Substitutions in a minibinder against an archaeal tRNA methyltransferase

The target is archaeal tRNA(Phe) 7-((3-amino-3-carboxypropyl)-4-demethylwyosine(37)-N(4))-methyltransferase.

Target sequence: MKNFDLQKKLCLEKLYKPDKSRKGDVDKPIIKLIDQINSLDDYYTTSSCSGRIYLLTEADEKPDVKWLYVSHEKVNVKNIINVLKEKLPNQRIWLRQENMILHVACRTIDDANIMLKIARDIGFRRSGIIADSNIIIVEICSTEKMDVPISDKGKLLVDENYIKFIVKIANEKFSKGRNKLNKFEEEVKKIS

Starting binder sequence: EKIKVYALNINGFNFTFTDKQIESEHAARRIRRRLSRALGDGSLEDLTPEQLKAYADKYQDYFR

The two are predicted to dock like this:
């Protein structure tokens, strides 16, 4: 990758710059993994999320995306039900579960293949290399996700028992993803 | 050589990328998809490279 060391330096300066507000920090469950990757000469991180379970309204106006609820941990279903008992917006509401996604910039294609093999062996089976003349990035992600519409035009489309069921399924998928993240962190430590 | 860095955090979804990285159509497409999902706005997948840069500049002010 052209200008790898300069791009890494500039990206890490932005990533680690203190934020006095504390808002918008890298989510806690992935911080150790990010620090480990960024300590390696031939890699740096460009985007990250440890995984989320959230209620999202479809946006009418940018950037006013309305997150009614967001968690980077397993969810107590009471918290979801309590949010949905309030007046619902007219916009469609989705219950979404997403696992880890991580983009890792790599110095060479060989470096990318090392990272990709680790990711795929652990079970991040949707992982791949994005490469052209300017960039080499490994996208690390898995197939575990949930994306369910639950409300439209201010009305729930499902009853409470169904919400309890889909939250249970979301938590199961989330736990699988967190186990993979933890295993990936362990394997990245072995890169020297 | 001058390299601009965009940094966004959207409820824990962290993005740190350079203008050189988004010149890659493949990389830009993945960034647009992730921004679209993070923000719940499917129209973001259709942004041109210049529109993506402008959007990233605007969002750095909203999510500091």

All structures and binding effects here are computed estimates that would need confirming by experiment.

1. Q: What is the verdict on G12K/T16E/Q21L in the binder?
A: Strongly detrimental, by prediction, so the starting design remains the baseline, the best so far. In that design, Thr16 pairs backbones with target Thr46 and packs against Cys11, Gln21 hydrogen-bonds to target Tyr44, and Gly12 lies near target Asp25 and Ser48. The variant has no reliable pose, and no single substitution can be blamed.

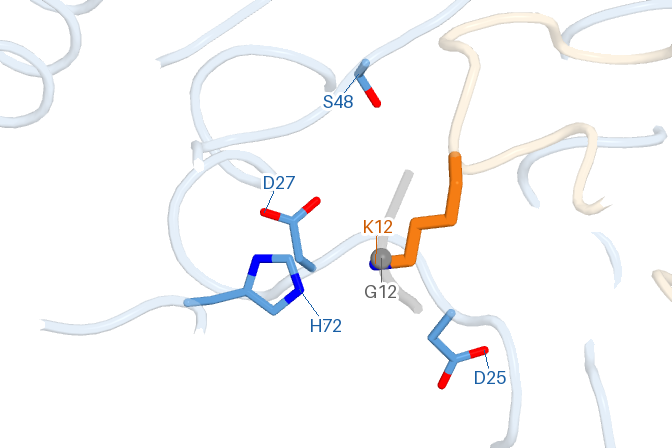
G12K near target Asp25, Asp27, Ser48 and His72, overlaid on the earlier pose, with the old residue gray, the new one orange and target residues blue. Here and below, any dashes link polar atoms that lie close in one sampled model; the text counts only contacts that most of the models share.

2. Q: Could F13K/R64K weaken the interaction with the target?
A: Yes, it likely weakens it greatly. Binder Phe13 rests against target Cys49, Arg52 and Ile101, while binder Arg64 only grazes the target. No convincing pose emerges, perhaps because lysine replaces a packed ring with a positive charge beside target Arg52.

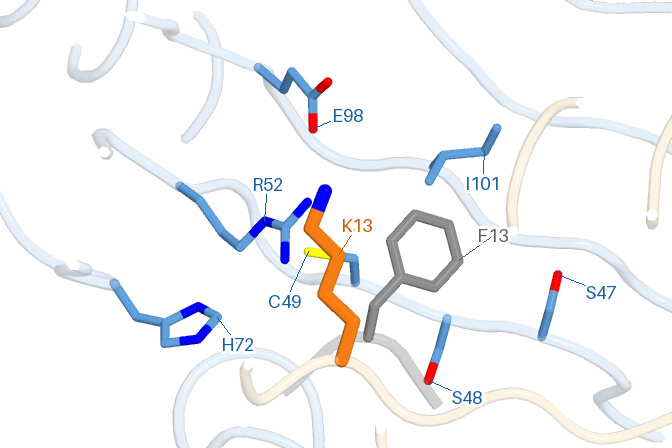
F13K overlaid on the earlier pose, near target Cys49, Arg52 and Ile101.

3. Q: Is the effect of R30K/R34Y/D41E on affinity positive, negative or null?
A: Negative, as computed. Binder Arg30 and Arg34 both form salt bridges with target Glu139, and they pack on Ile130 and Ile101 respectively; binder Asp41 is peripheral. Replacing both arginines may disturb how their helix sits, but the new pose is too uncertain to tell.

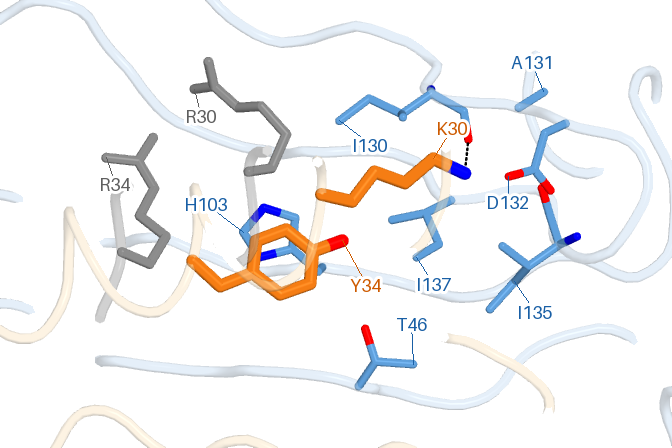
R30K and R34Y with target His103, Ile130 and Ile137.

4. Q: What does F17N do to the interaction?
A: It is predicted to loosen it severely. Binder Phe17 only brushes target Thr46, so contacts do not explain why the model finds no dependable pose. The ring may instead support the binder's own fold.

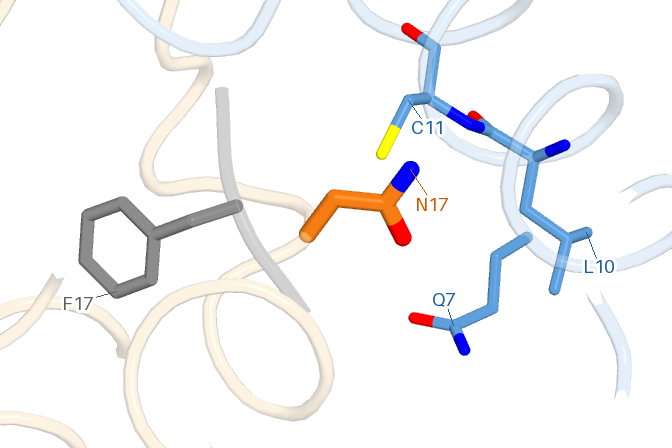
F17N overlaid on the earlier pose, near target Gln7, Leu10 and Cys11.

5. Q: Is it true that F15W/D41I would leave binding unaffected?
A: Yes, essentially unaffected in the model, and the baseline stays. Binder Trp15 lies against target Ser47 as phenylalanine did. Binder Ile41 adds packing on target Glu61 and Lys62, with no evident net benefit.

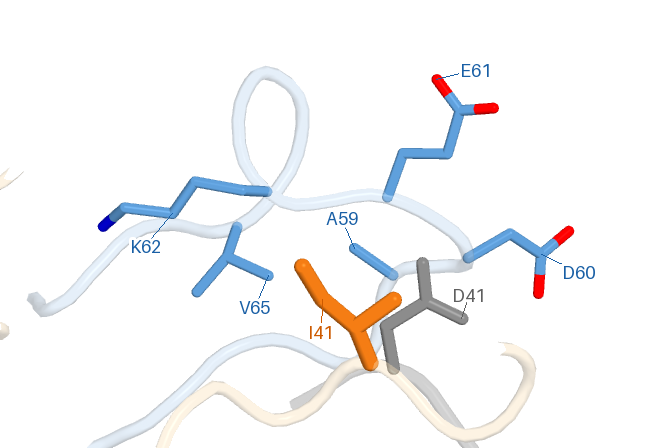
D41I beside target Glu61, Lys62 and Val65.

6. Q: Should I prioritize A7G when choosing which binders to make?
A: There is no particular reason to; predicted binding is about the same, and it is not kept. Removing the methyl group of binder Ala7 gives up most of its contact with target Lys14. Binder Thr16 now reaches that lysine, which may compensate.

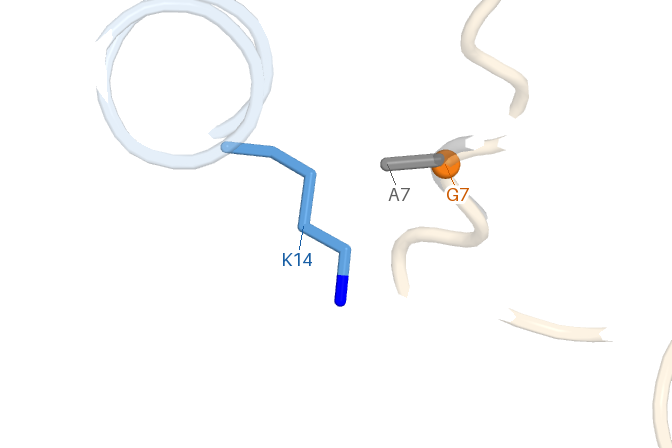
A7G beside target Lys14.

7. Q: What is the verdict on Q21R/A27V/R34K?
A: Detrimental, the model suggests. In the baseline, binder Gln21 and Ala27 both lean on target Ile135, and binder Arg34 bridges to Glu139. Bulkier residues might crowd that isoleucine, but without a trustworthy pose the cause stays open.

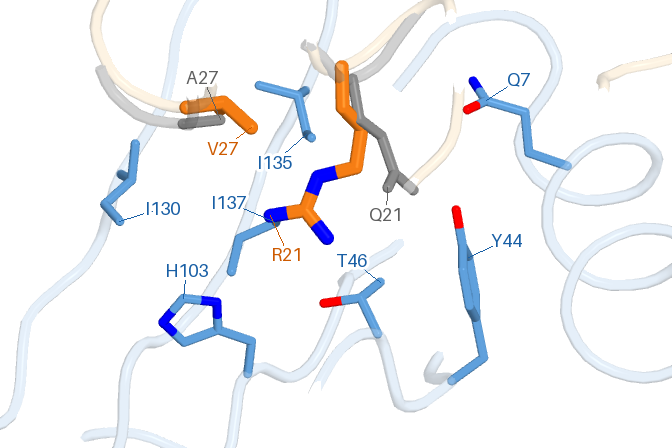
Q21R and A27V overlaid on the earlier pose, near target Tyr44, Ile130 and Ile135.

8. Q: Could R34M weaken the interaction?
A: Unlikely; it is expected to strengthen it, and this design becomes the baseline. Binder Met34 gives up the salt bridge to target Glu139 but keeps the contact with Ile101 and adds Ser47 and His103. A flexible, uncharged chain apparently suits this spot better than arginine. Since nothing else changes, the gain belongs to this substitution.

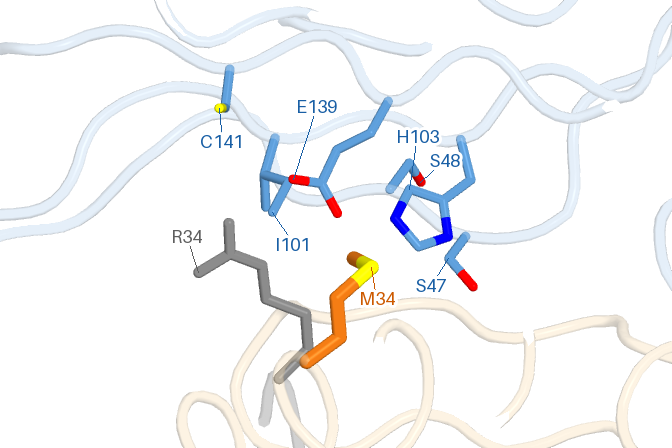
R34M among target Ser47, Ile101, His103 and Glu139.

9. Q: Is the effect of N11R/F15I/T16I positive, negative or null?
A: Positive for predicted affinity, so all three enter the baseline. Binder Arg11 keeps the contact with target Trp67, adds Val70, and moves its backbone hydrogen bond from Arg52 to His72. Binder Ile16 preserves the pairing with target Thr46 and covers Cys11 as well as Leu15, while binder Ile15 makes only light contact. Isoleucine favors strands and suits nonpolar neighbors, which may help, though the credit cannot be divided.

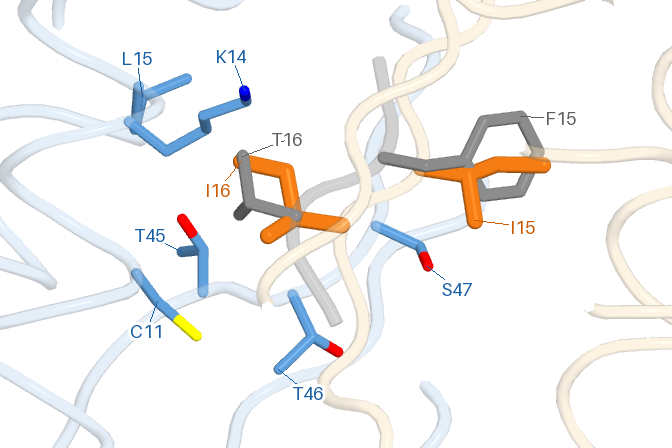
T16I and F15I with target Cys11, Leu15, Thr46 and Ser47.

10. Q: What does R11D/N14F do to the interaction?
A: It loosens it in the model. Binder Phe14 gains packing on target Leu15 and Val26 and retains the backbone pairing with Ser48. However, the short Asp11 no longer reaches target Trp67, and binder Phe13 loses contact with target Arg52. These losses may outweigh the added ring.

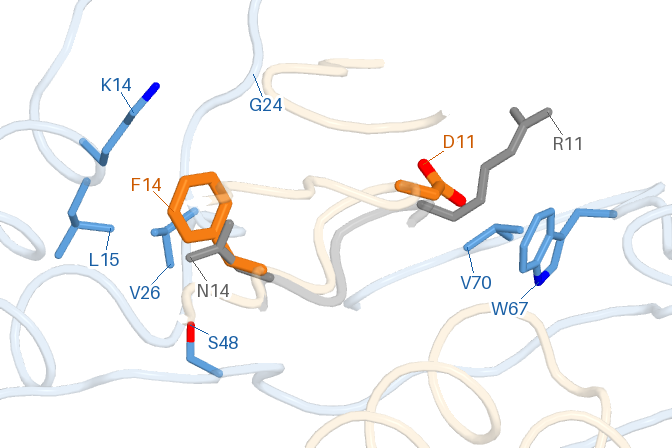
N14F and R11D with target Leu15, Val26, Trp67 and Val70.

11. Q: Is it true that N9V/D41N/L44M would leave binding unaffected?
A: No, binding is expected to drop. Binder Asn9 hydrogen-bonds to the backbone of target Gly24 and Asp25; valine packs there but has no polar group to keep those bonds. That is a plausible cause, though not an isolated one, since binder Asn41 also settles against target Val65 and Met44 loses a faint contact with target Pro63.

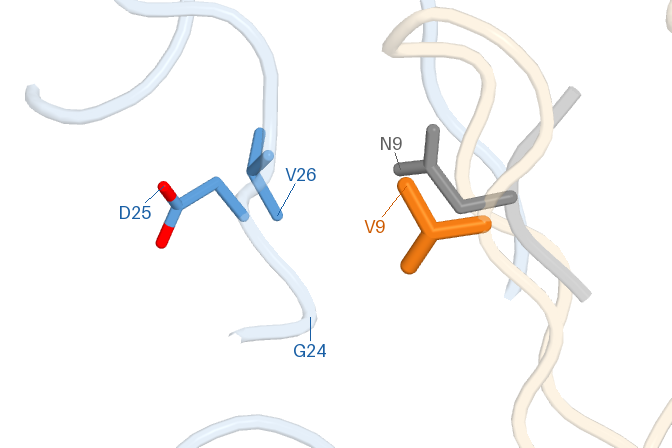
N9V beside target Gly24, Asp25 and Val26.

12. Q: Should I prioritize I3V/T18I/Y59F?
A: No, deprioritize it; predicted binding falls steeply. In the baseline, binder Ile3 packs on target Leu6 and Leu10, Thr18 hydrogen-bonds to target Gln7, and Tyr59 rests on target Pro63. Shortening one side chain and removing two hydroxyls could weaken several footholds at once, but no credible pose is available to check.

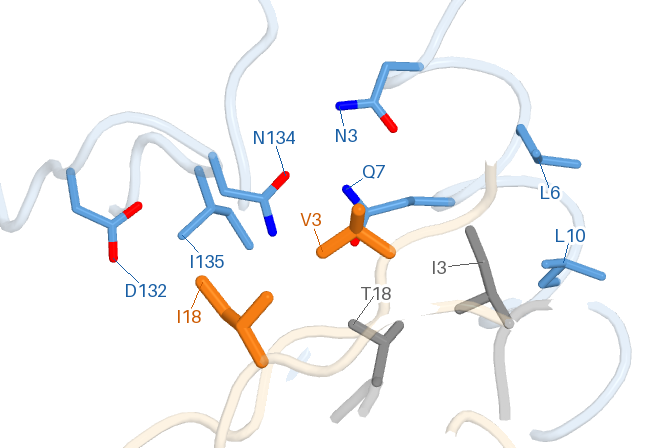
T18I and I3V overlaid on the earlier pose, near target Leu6, Gln7 and Leu10.

13. Q: What is the verdict on E1R/D41Q/R64F?
A: Detrimental to computed binding. At the binder's ends, Glu1 packs on target Leu6 and Arg64 skims Asp25, and neither replacement holds a lasting contact. Binder Gln41 meets target Val65, but binder Tyr59 leaves Pro63. These peripheral changes offer no clear explanation.

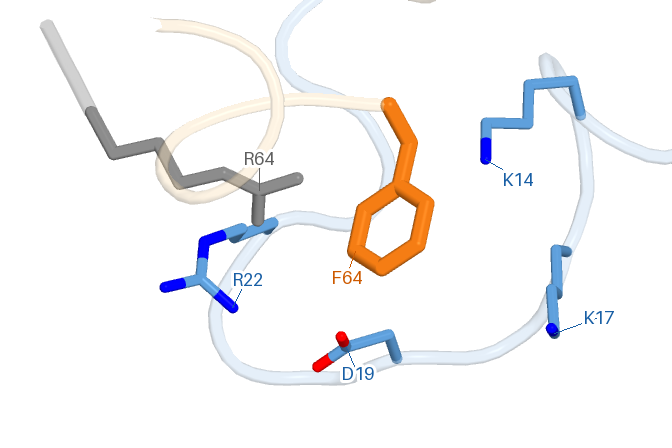
R64F near target Lys14, Lys17, Asp19 and Arg22, with the old binder overlaid on the new pose.

14. Q: Could G40D weaken the interaction?
A: Yes, it likely does. Binder Asp40 trades glycine's backbone hydrogen bond to target Arg96 for a salt bridge and adds packing on Leu56 and Trp67. Yet binder Arg11 loses its contacts with target Val70 and His72. A charge against nonpolar residues may be costly, or the loop may need glycine's flexibility.

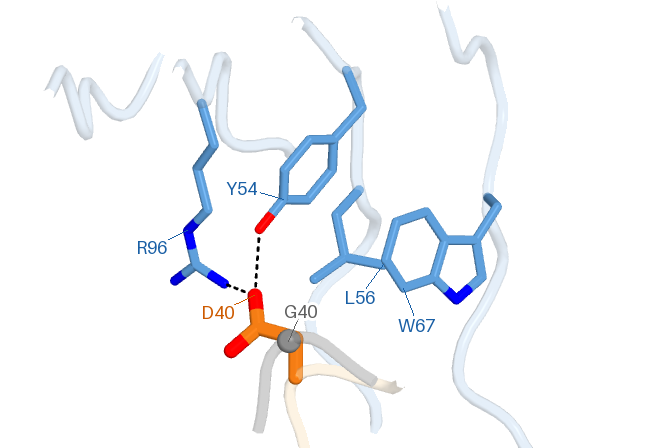
G40D among target Tyr54, Leu56, Trp67 and Arg96.

15. Q: Is the effect of G12Q/A27E positive, negative or null?
A: Negative, according to the prediction. Binder Gln12 presses against target Asp27 and His72, which glycine merely approached, while binder Glu27 makes little contact. The neighboring Ile10 and Arg11 lose contacts with target Arg52 and Val70 respectively. As with the G12K design, this could mean the turn prefers glycine, though neither design tests that alone.

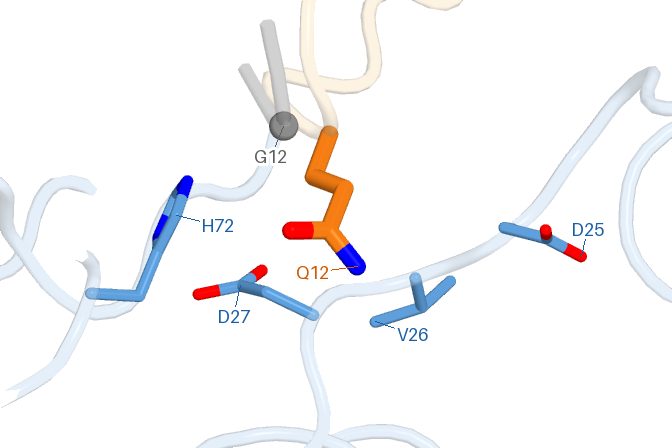
G12Q beside target Asp25, Asp27 and His72.

16. Q: What does F13Y/I15P/R30Y do to the interaction?
A: It is computed to loosen it considerably. Binder Tyr13 loses the contact with target Arg52, and Tyr30 keeps arginine's packing but drops the hydrogen bond to target His103. Binder Pro15 touches the target as lightly as isoleucine did. Proline lacks a backbone NH, however, and may distort the strand that pairs with the target.

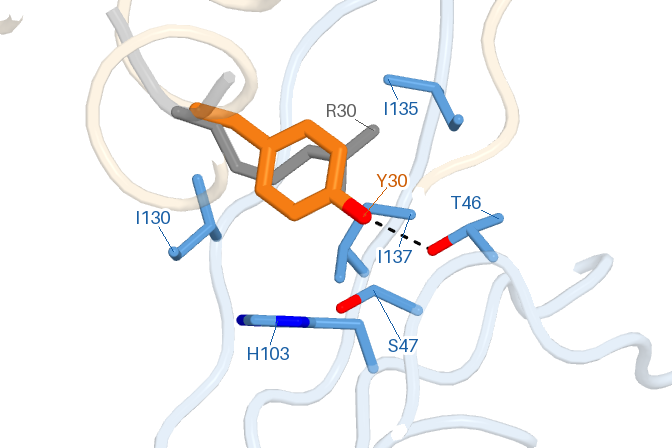
R30Y among target Thr46, His103, Ile130 and Ile137.

17. Q: Is it true that Q21M/T48S would leave binding unaffected?
A: No, predicted binding rises, and both substitutions join the baseline. Binder Gln21 packs only on target Ile135, whereas methionine also spreads over Tyr44 and Thr46. Binder Ile16 gains packing on target Thr46, although their backbone pairing is lost. Position 48 stays off the interface, so Met21 is the likelier contributor, but it is not tested alone.

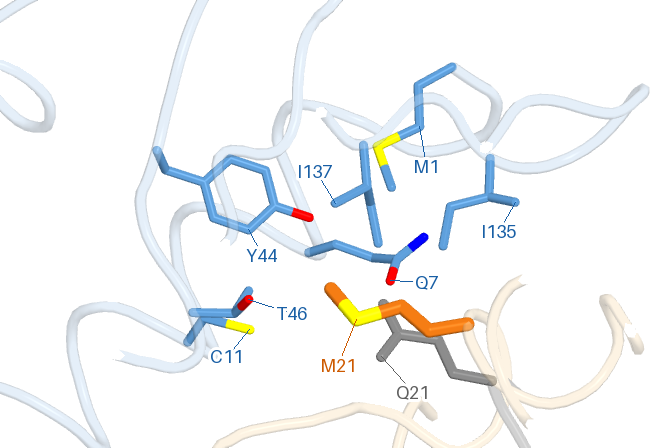
Q21M among target Tyr44, Thr46 and Ile135.

18. Q: Should I prioritize I15N?
A: No; expected binding falls sharply. Both residues only graze target Ser47, but with asparagine the pose shifts, and binder Ile3, Ile10 and Arg11 lose contacts with target Gln7, Trp67 and His72 respectively. Phenylalanine, tryptophan and isoleucine are all tolerated here, suggesting that a hydrophobic, strand-favoring residue holds the binder in shape.

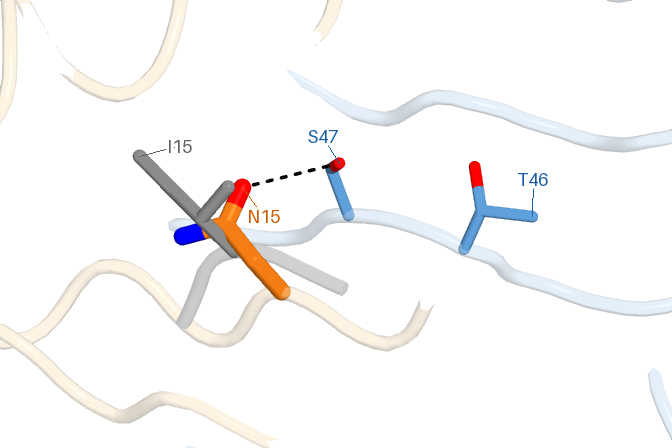
I15N beside target Thr46 and Ser47.

The best design overall is design 17, which carries N11R/F15I/T16I/Q21M/R34M/T48S. It is predicted to bind far better than the start, and its modelled interface is confident.

Final binder sequence: EKIKVYALNIRGFNIIFTDKMIESEHAARRIRRMLSRALGDGSLEDLSPEQLKAYADKYQDYFR

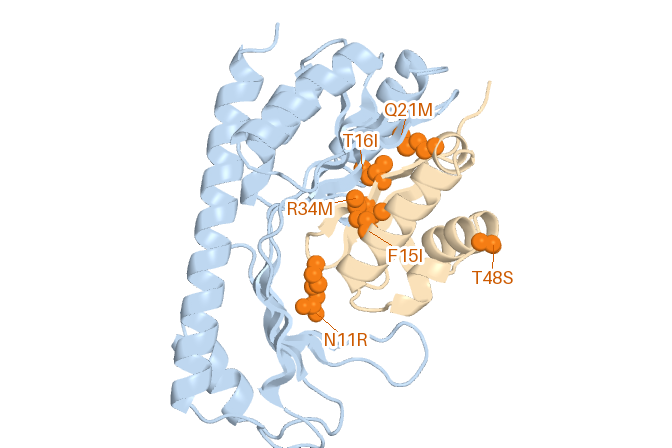
The final complex, with the target pale blue, the binder pale orange and the side chains that differ from the start as orange spheres.

The predictions favor a binder strand running along target Thr46 to Ser48, with backbone hydrogen bonds from binder positions 14 and 16 and nonpolar packing around them. Binder Ile3, Val5 and Ile16 cover target Leu6, Leu10, Cys11 and Leu15, while Phe13 sits on Cys49 and Ile101. Methionine is favored at binder position 34, against target Ile101 and His103, and probably at 21, against Tyr44 and Ile135. Binder positions 15 and 17 appear to need hydrophobic side chains despite their slight contact.

With less certainty, the predictions also favor a long side chain at binder position 11 to reach target Trp67, hydrogen-bonding Asn9 and Thr18 toward target Asp25 and Gln7, and Arg30 toward target Glu139. They argue against asparagine at binder positions 15 or 17 and aspartate in place of Gly40. From combined substitutions only, they also discourage proline or new charges in the pairing strand and larger residues in place of Gly12.